The target is a MarR family transcriptional regulator from Cytophagales.

Target sequence: MTEQEFTILDELYFLTSYQDLSEAVGLEEAALLNSLKSLLEKKWIRCYKEADQELPYEDTDLEKDYARYYYLASKEGLLKHNQQ

Starting minibinder sequence: QVSLVEKIQIKIYQNHKEGKKSAEEIIEEIKRIIGKAAEFWWNEEDEEEFREDIEAFEPIIEKFLKRLQ

In silico complex, binder last:
């Protein structure tokens, strides 16, 4: 787990918009997007179009729509975060 | 794929953010969820899954309580 991934997971205990996440972690946009891709691939976070509409990673278009999504740490992500 | 923990994270936080439930009501709901996870473990005989759920829930409660301060 990278330091950036840890910081992001720490902000995703509850469903969080991209804008709120970006403001909380203070990462450059490219670094945040790359970290979100990595976290999604690892299944440590989940992506939501709306609060009740999760998008599997395969159905996302992160390059285009990442700022329209909401994010949430998964159970696996929280367990990994707690081990740090 | 989506765990009970994750579904409950969304439901509880949204209810609080939308002003539908007080912080006290949300804490009581978290306690009910923990009790439900213990009941599920009893019925499913999966002690490891129950321990994982408790481990995941404790930091969620801590984070929520911090936001109330």
């Amino acid at each position: 787990m990278t330091e950036q991934e840890f910081t992001i997971l720490d902000e995703l205990y509850f469903l969080t918009s991209y804008q709120d996440l970006s403001e909380a972690v203070g990462l450059e946009e490219a670094a945040l997007l790359n970290s979100l891709k990595s976290l999604l691939e690892k299944k440590w976070i989940r992506c939501y179009k709306e609060a009740d509409q999760e998008l599997p990673y395969e159905d996302t278009d992160l390059e285009k729509d990442y700022a329209r999504y909401y994010y949430l740490a998964s159970k696996e992500g929280l367990l990994k975060h707690n081990q740090q | 794929q989506v765990s009970l923990v994750e579904k409950i994270q969304i439901k509880i936080y949204q209810n609080h953010k939308e002003g539908k439930k007080s912080a006290e009501e949300i804490i009581e709901e978290i306690k009910r969820i923990i009790g439900k996870a213990a009941e599920f473990w009893w019925n499913e005989e999966d002690e490891e899954e129950f321990r994982e759920d408790i481990e995941a829930f404790e930091p969620i409660i801590e984070k929520f309580l911090k936001r109330l301060q």

Every structure and every effect on binding described here comes from computation, not from an experiment.

Scoring of p.Ile60Thr against the target places its predicted binding far below that of the starting design, our first parent sequence. In the binder's third helix, Ile60 nestles against target Tyr13, Phe14 and Leu78. Threonine is smaller and brings a hydroxyl to this greasy patch, which probably suits it poorly. The mutant has no reliable bound structure.

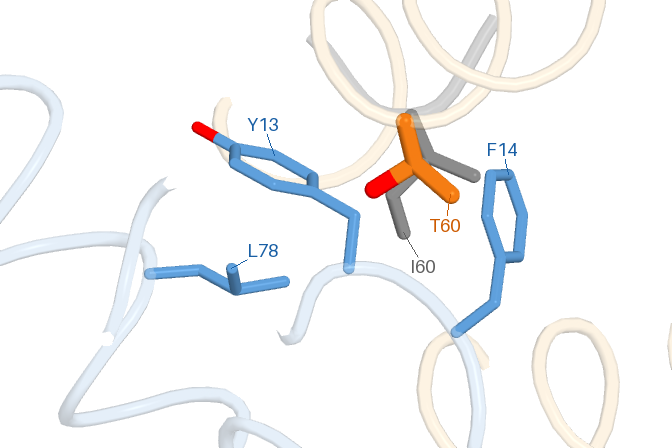
The p.Ile60Thr substitution beside target Tyr13, Phe14 and Leu78, with the old side chain gray, the new one orange and target residues blue. Each close-up shows one of several predicted models, with close polar atoms joined by dashes; a bond that most other predictions lack is treated as absent in the text.

With p.Glu6Lys and p.Ile10Val in the first helix, predicted affinity falls sharply. The parent's Glu6 forms a salt bridge with target Arg46, while Ile10 rests on target Tyr48 and Leu72. Lysine could repel the arginine and valine could leave a gap, but the mutant cannot be placed with confidence, and the two effects cannot be separated.

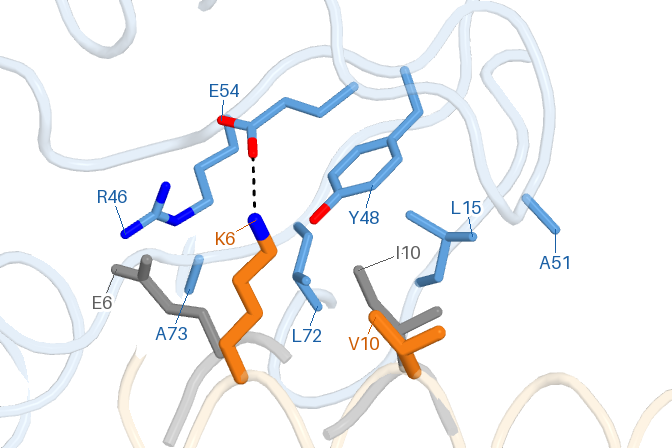
The p.Glu6Lys and p.Ile10Val substitutions, with target residues including Arg46, Tyr48 and Leu72.

With p.Glu6Arg and p.Tyr13Asp in place, the binder is expected to bind worse. A positive charge again replaces the partner of target Arg46, and the binder loses the aromatic ring that lay against target Phe14. Either could hurt, though the modelled complex is too uncertain to show new contacts.

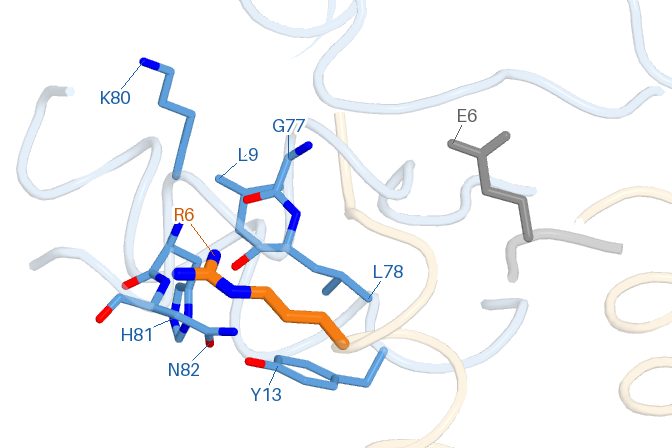
The p.Glu6Arg substitution, with the mutant laid onto the parent's pose and target Tyr13, Leu78 and His81 among the residues drawn.

The predicted effect of p.Ala56Leu on affinity is beneficial. The small alanine in the third helix only grazes the target, whereas leucine reaches target Leu78 and Leu79, plausibly filling spare hydrophobic space. Nearby contacts shift too: binder Ile12 takes over from binder Tyr13 against target Phe14, and the backbone of binder Glu49 gains a hydrogen bond to target Lys75, while binder Glu55 and Pro59 loosen their contacts. This mutant becomes the parent sequence.

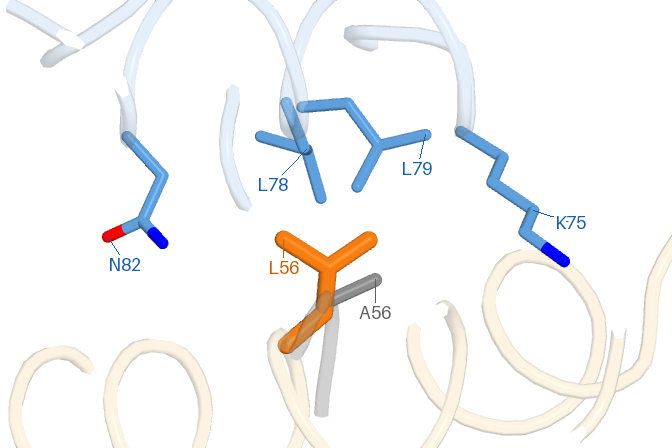
The p.Ala56Leu substitution among target Lys75, Leu78, Leu79 and Asn82.

For p.Glu6Ser, we'd expect binding on par with the parent's. Serine gives up both the salt bridge to target Arg46 and a hydrogen bond to the backbone of target Lys75, and hardly reaches either residue. Those bonds apparently add little net benefit, perhaps because water competes for the same groups. The parent keeps Glu6.

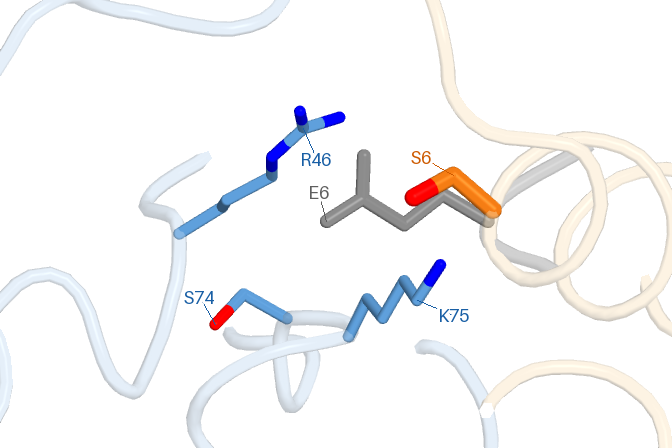
The p.Glu6Ser substitution near target Arg46, Ser74 and Lys75.

The model's verdict on p.Ile60Trp is greatly impaired binding. Where isoleucine touches target Tyr13, Phe14 and Leu78, tryptophan keeps only Tyr13. Being hydrophobic seems insufficient here: together with the threonine result, this suggests a site that is particular about size and shape.

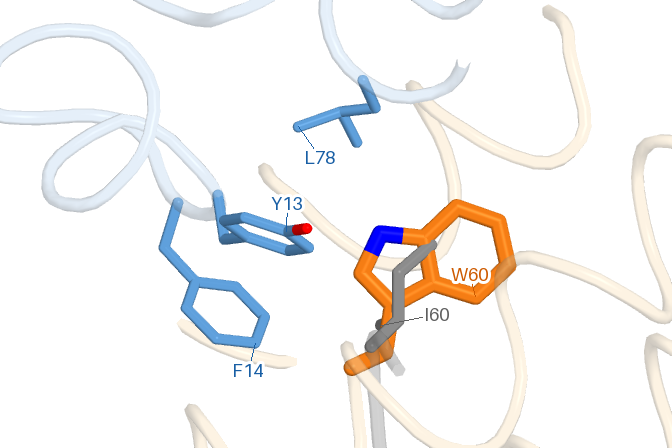
The p.Ile60Trp substitution with target Tyr13, Phe14 and Leu78.

Scoring of p.Glu55Leu with p.Leu56Arg puts predicted binding far below the parent's. Binder Glu55 sits at the fringe of the interface, but Leu56 lies against target Leu78 and Leu79. A charged arginine on that nonpolar surface is the likelier culprit, although neither substitution is tested alone and no dependable pose emerges.

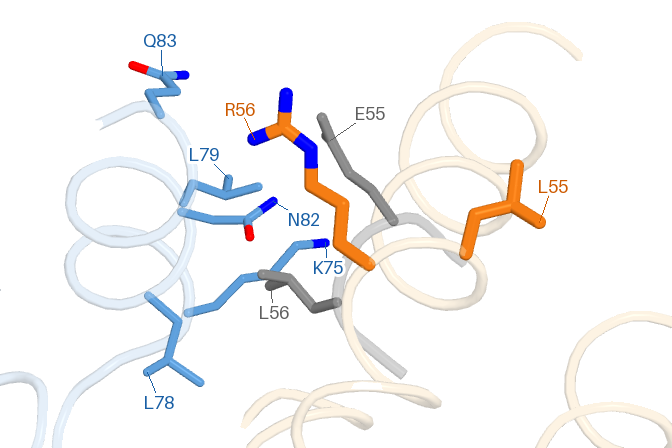
The p.Glu55Leu and p.Leu56Arg substitutions laid onto the parent's pose, near target Lys75, Leu78, Leu79 and Asn82.

When the binder takes on p.Ser3Gly and p.Ile60Lys, its computed affinity drops steeply. Glycine removes a small loop side chain that touches target Lys75, and lysine puts a charge where Ile60 meets the target's hydrophobic patch. The mutant's placement is uncertain, but the earlier results at position 60 cast suspicion on the lysine.

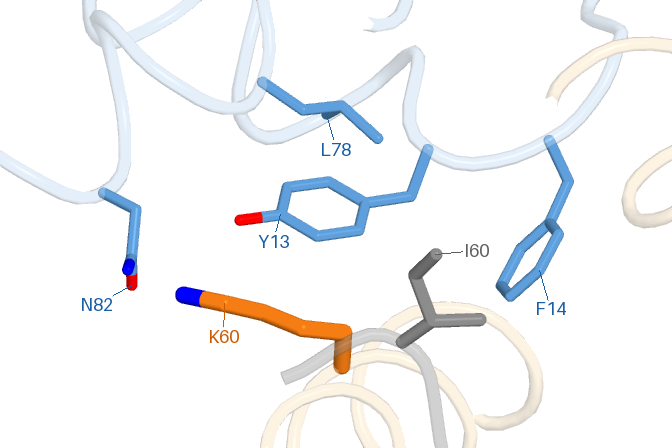
The p.Ile60Lys substitution laid onto the parent's pose, with target Tyr13, Phe14, Leu78 and Asn82.

Carrying p.Glu6Asn and p.Glu52Arg, the binder is predicted to bind about as well as before. Salt bridges to target Arg46 and Lys75 disappear. Asn6 still touches target Arg46 and adds a hydrogen bond to target Tyr48, while Arg52, in the third helix, stays against target Leu79. Both glutamates look replaceable, but the parent stays as it is.

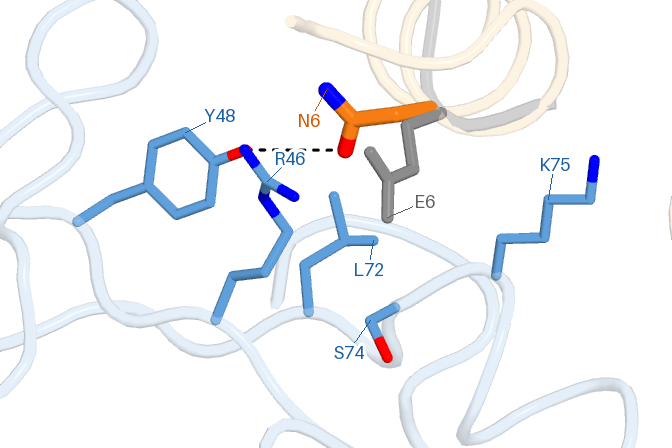
The p.Glu6Asn substitution, with target residues including Arg46, Tyr48 and Lys75.

No effect on affinity is expected from p.Gln1Asn. Both amides, at the very tip of the binder, merely brush target Arg46, so there is little for a shorter side chain to change. The substitution is not kept.

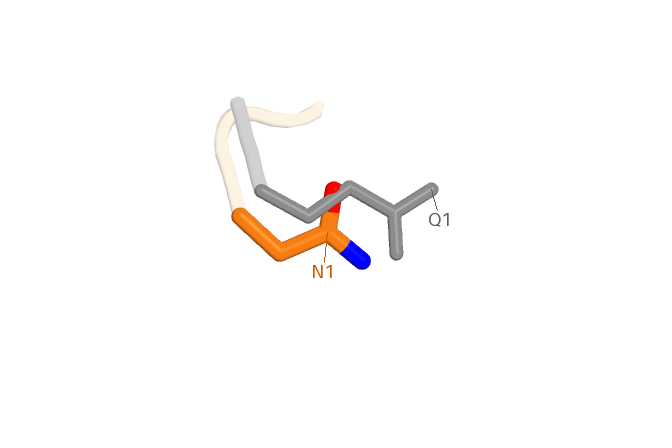
The p.Gln1Asn substitution, with no target residue close enough to draw.

For the p.Asp53Trp and p.Pro59Trp mutant, we'd expect weaker binding than the parent's. Both tryptophans find contacts from the third helix, Trp53 with target Lys75 and Trp59 with target Leu79 and Asn82. However, the salt bridge from Asp53 to Lys75 is gone, binder Ser3 and Glu49 also let go of that lysine, and binder Ile60 loses target Tyr13. The added bulk may disturb more than it contributes.

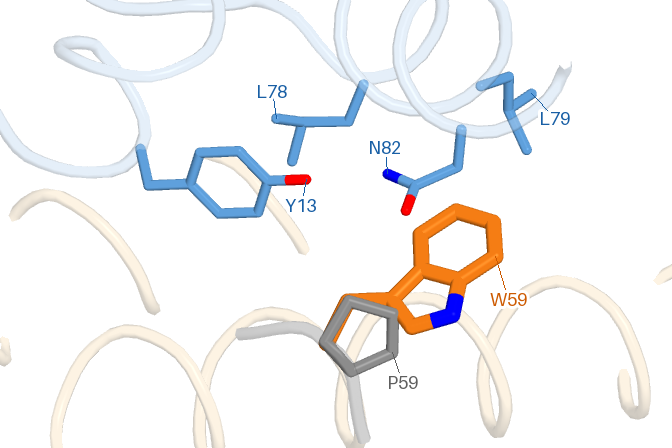
The p.Pro59Trp substitution beside target Tyr13, Leu78, Leu79 and Asn82.

For p.Asp53Tyr, the model predicts severely impaired binding. Tyrosine cannot replace the salt bridge to target Lys75, and no trustworthy bound arrangement is found. This single substitution shows that position 53 matters in the model, though the cause could be lost charge, added bulk or both.

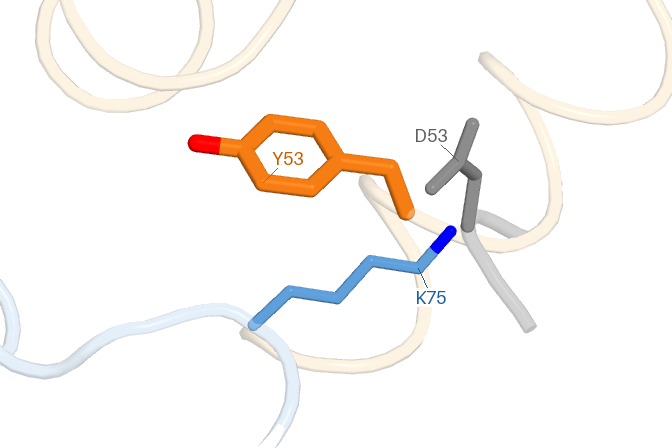
The p.Asp53Tyr substitution next to target Lys75.

Scoring of p.Tyr13Thr with p.Pro59Ile places predicted binding above the parent's. Binder Tyr13 leans on target Leu15 in the parent, and threonine keeps that contact while adding a hydrogen bond to the leucine's backbone. Ile59 settles against target Tyr13 and Asn82, which proline only skims, and removing a proline may also steady the helix. Either substitution could supply the gain, and both enter the parent sequence.

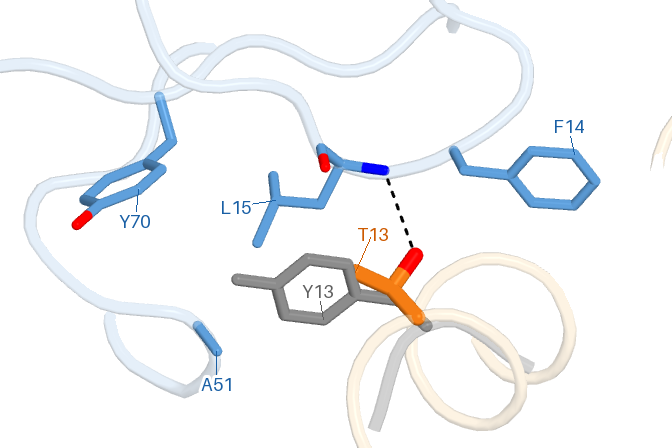
The p.Tyr13Thr substitution with target Phe14, Leu15, Ala51 and Tyr70.

Modified by p.Glu6Asp and p.Gln9Met, the binder suffers a large fall in predicted affinity. Asp6 preserves the salt bridge to target Arg46. Met9, also in the first helix, touches target Tyr13, Leu72 and Leu78, but cannot make Gln9's hydrogen bonds to the backbone of target Tyr13 and Ala73. Since position 6 tolerates serine, leaving those backbone groups unpartnered is the more plausible cause.

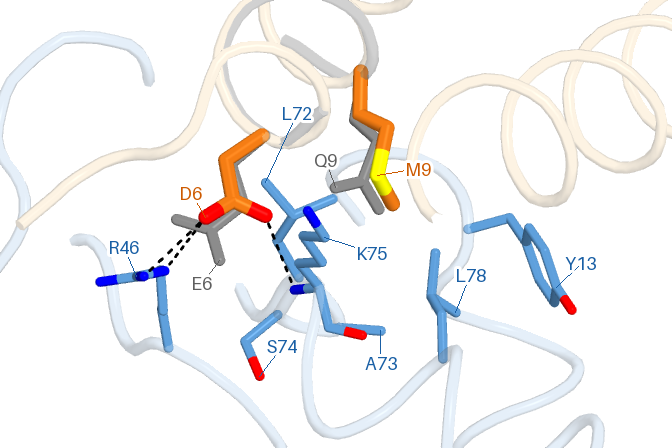
The p.Glu6Asp and p.Gln9Met substitutions, with target residues including Tyr13, Arg46, Leu72 and Ala73.

With p.Gln1Asn placed in the current parent, predicted binding is again about the same. Either residue makes only glancing contact with target Arg46, and Gln1 stays.

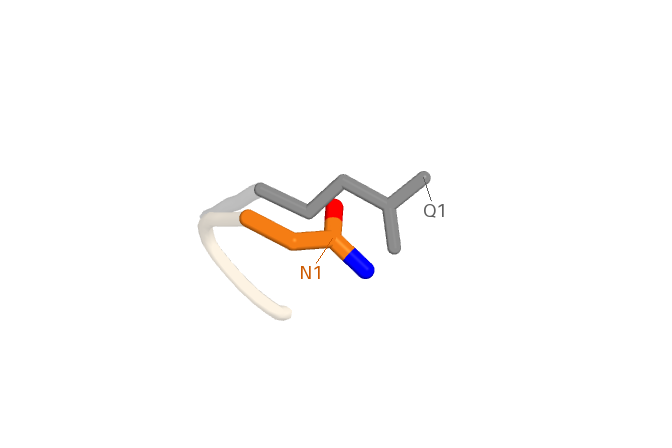
The p.Gln1Asn substitution, with no target residue within drawing distance.

The computed effect of p.His16Met on affinity is favorable. Histidine at this first-helix position has no consistent contact with the target, while methionine lies against target Phe14. Its flexible, nonpolar side chain suits an aromatic ring and probably extends the hydrophobic interface. Although binder Gln14 loses a contact with target Ala51, Met16 joins the parent sequence.

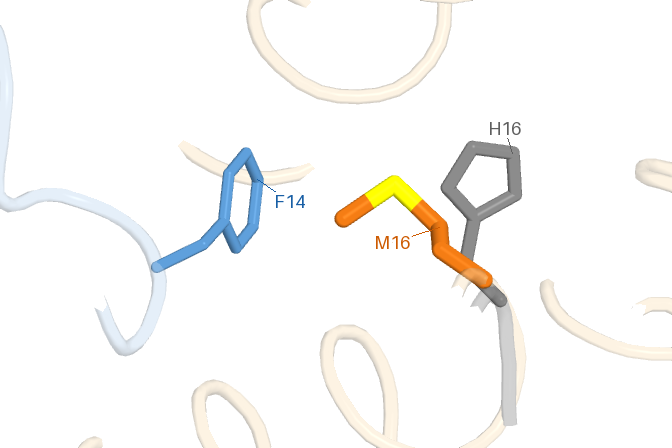
The p.His16Met substitution beside target Phe14.

For the mutant combining p.Glu6Pro, p.Gln9Glu, p.Ile10Leu and p.Glu49Leu, we'd expect weaker binding. Leu10 keeps isoleucine's partners, target Leu15, Tyr48 and Leu72, and Leu49 retains the backbone hydrogen bond to target Lys75. Pro6 loses glutamate's polar bonds and may strain the helix, while Glu9 loses the hydrogen bonds to the backbone of target Tyr13 and Ala73. That again hints at the value of glutamine's amide, without isolating it.

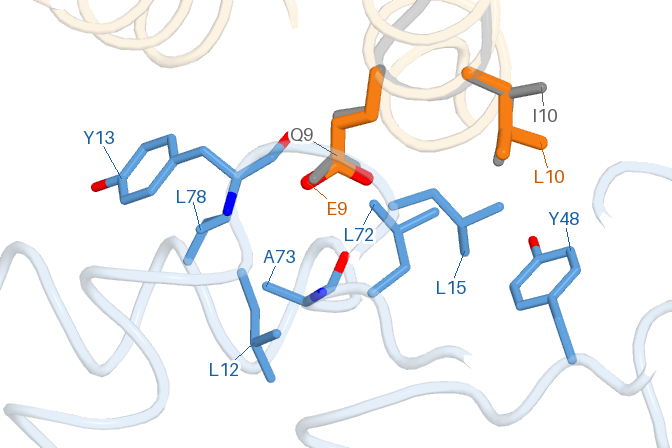
The p.Gln9Glu and p.Ile10Leu substitutions, with target residues including Tyr13, Leu15, Tyr48, Leu72 and Ala73.

Given p.Glu6Gln, p.Glu58Lys, p.Lys63Arg and p.Phe64Met, the model predicts improved binding. Gln6 trades a salt bridge for hydrogen bonds to target Arg46, Tyr48 and Glu54. In the third helix, Arg63 keeps lysine's salt bridge to target Asp10 and its contacts with target Tyr13 and Phe14, and adds a hydrogen bond to the Asp10 backbone. Position 58 has no lasting target contact before or after, and position 64 still only grazes Phe14. The contacts point toward Gln6 and Arg63, but the credit cannot be divided, and all four substitutions are carried forward.

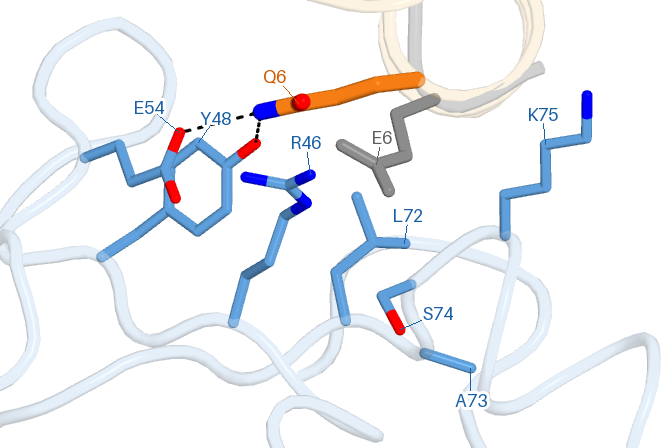
The p.Glu6Gln substitution, with target residues including Arg46, Tyr48 and Glu54.

Scoring of p.Ser3Gln leaves predicted binding level with the parent's. Ser3, in the binder's opening loop, no longer has a stable target contact, and the longer glutamine reaches target Lys75. The extra contact brings no evident gain, and the substitution is not kept.

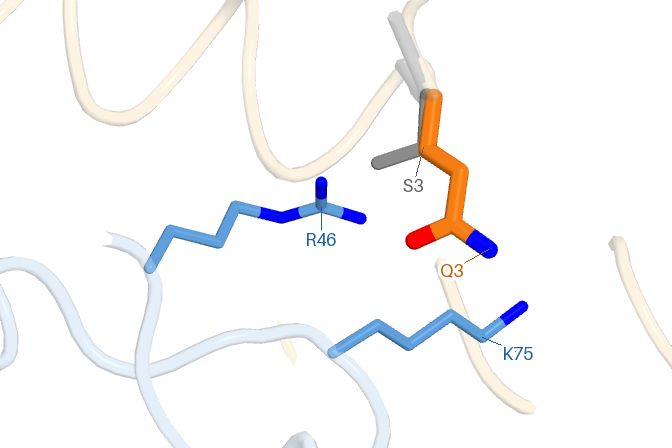
The p.Ser3Gln substitution near target Arg46 and Lys75.

The best design overall carries p.Glu6Gln, p.Tyr13Thr, p.His16Met, p.Ala56Leu, p.Glu58Lys, p.Pro59Ile, p.Lys63Arg and p.Phe64Met. It is predicted to bind far better than the starting design, with a confidently modelled interface.

Final sequence: QVSLVQKIQIKITQNMKEGKKSAEEIIEEIKRIIGKAAEFWWNEEDEEEFREDIELFKIIIERMLKRLQ

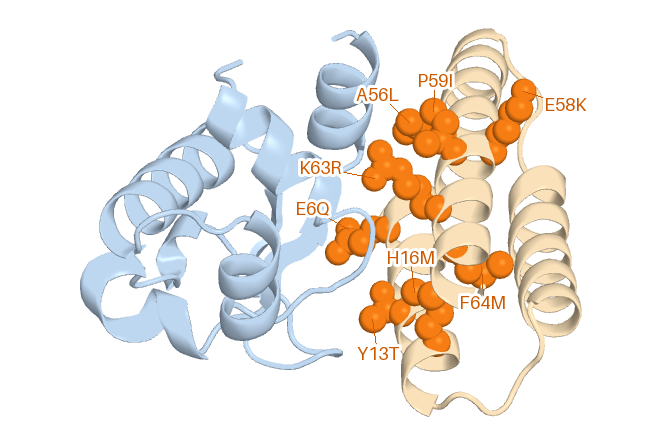
The whole final complex, with the target pale blue, the binder pale orange and side chains that differ from the start as orange spheres.

The predictions favor a binder that covers the target's Tyr13, Phe14, Leu78 and Leu79 with medium-sized nonpolar side chains. Binder Ile60, Leu56 and Met16 each have the support of single substitutions, and Ile12 and Ile59 lie on the same surface. Next door, binder Ile10 covers target Leu15, Tyr48 and Leu72.

Around this core, they favor well-placed polar groups: Asp53 facing target Lys75, Arg63 facing target Asp10, and Gln9 and Thr13 hydrogen bonding to the target's backbone. Of these, only position 53 is tested alone. Binder position 6 needs no negative charge and accepts neutral polar residues, with glutamine in the best design, while the single substitutions at positions 1 and 3 make little difference.

The predictions argue against polar or oversized residues at binder position 60 and aromatic rings at 53. With less certainty, because these changes come paired with others, they also argue against a positive charge at 6 or 56 and against replacing Gln9.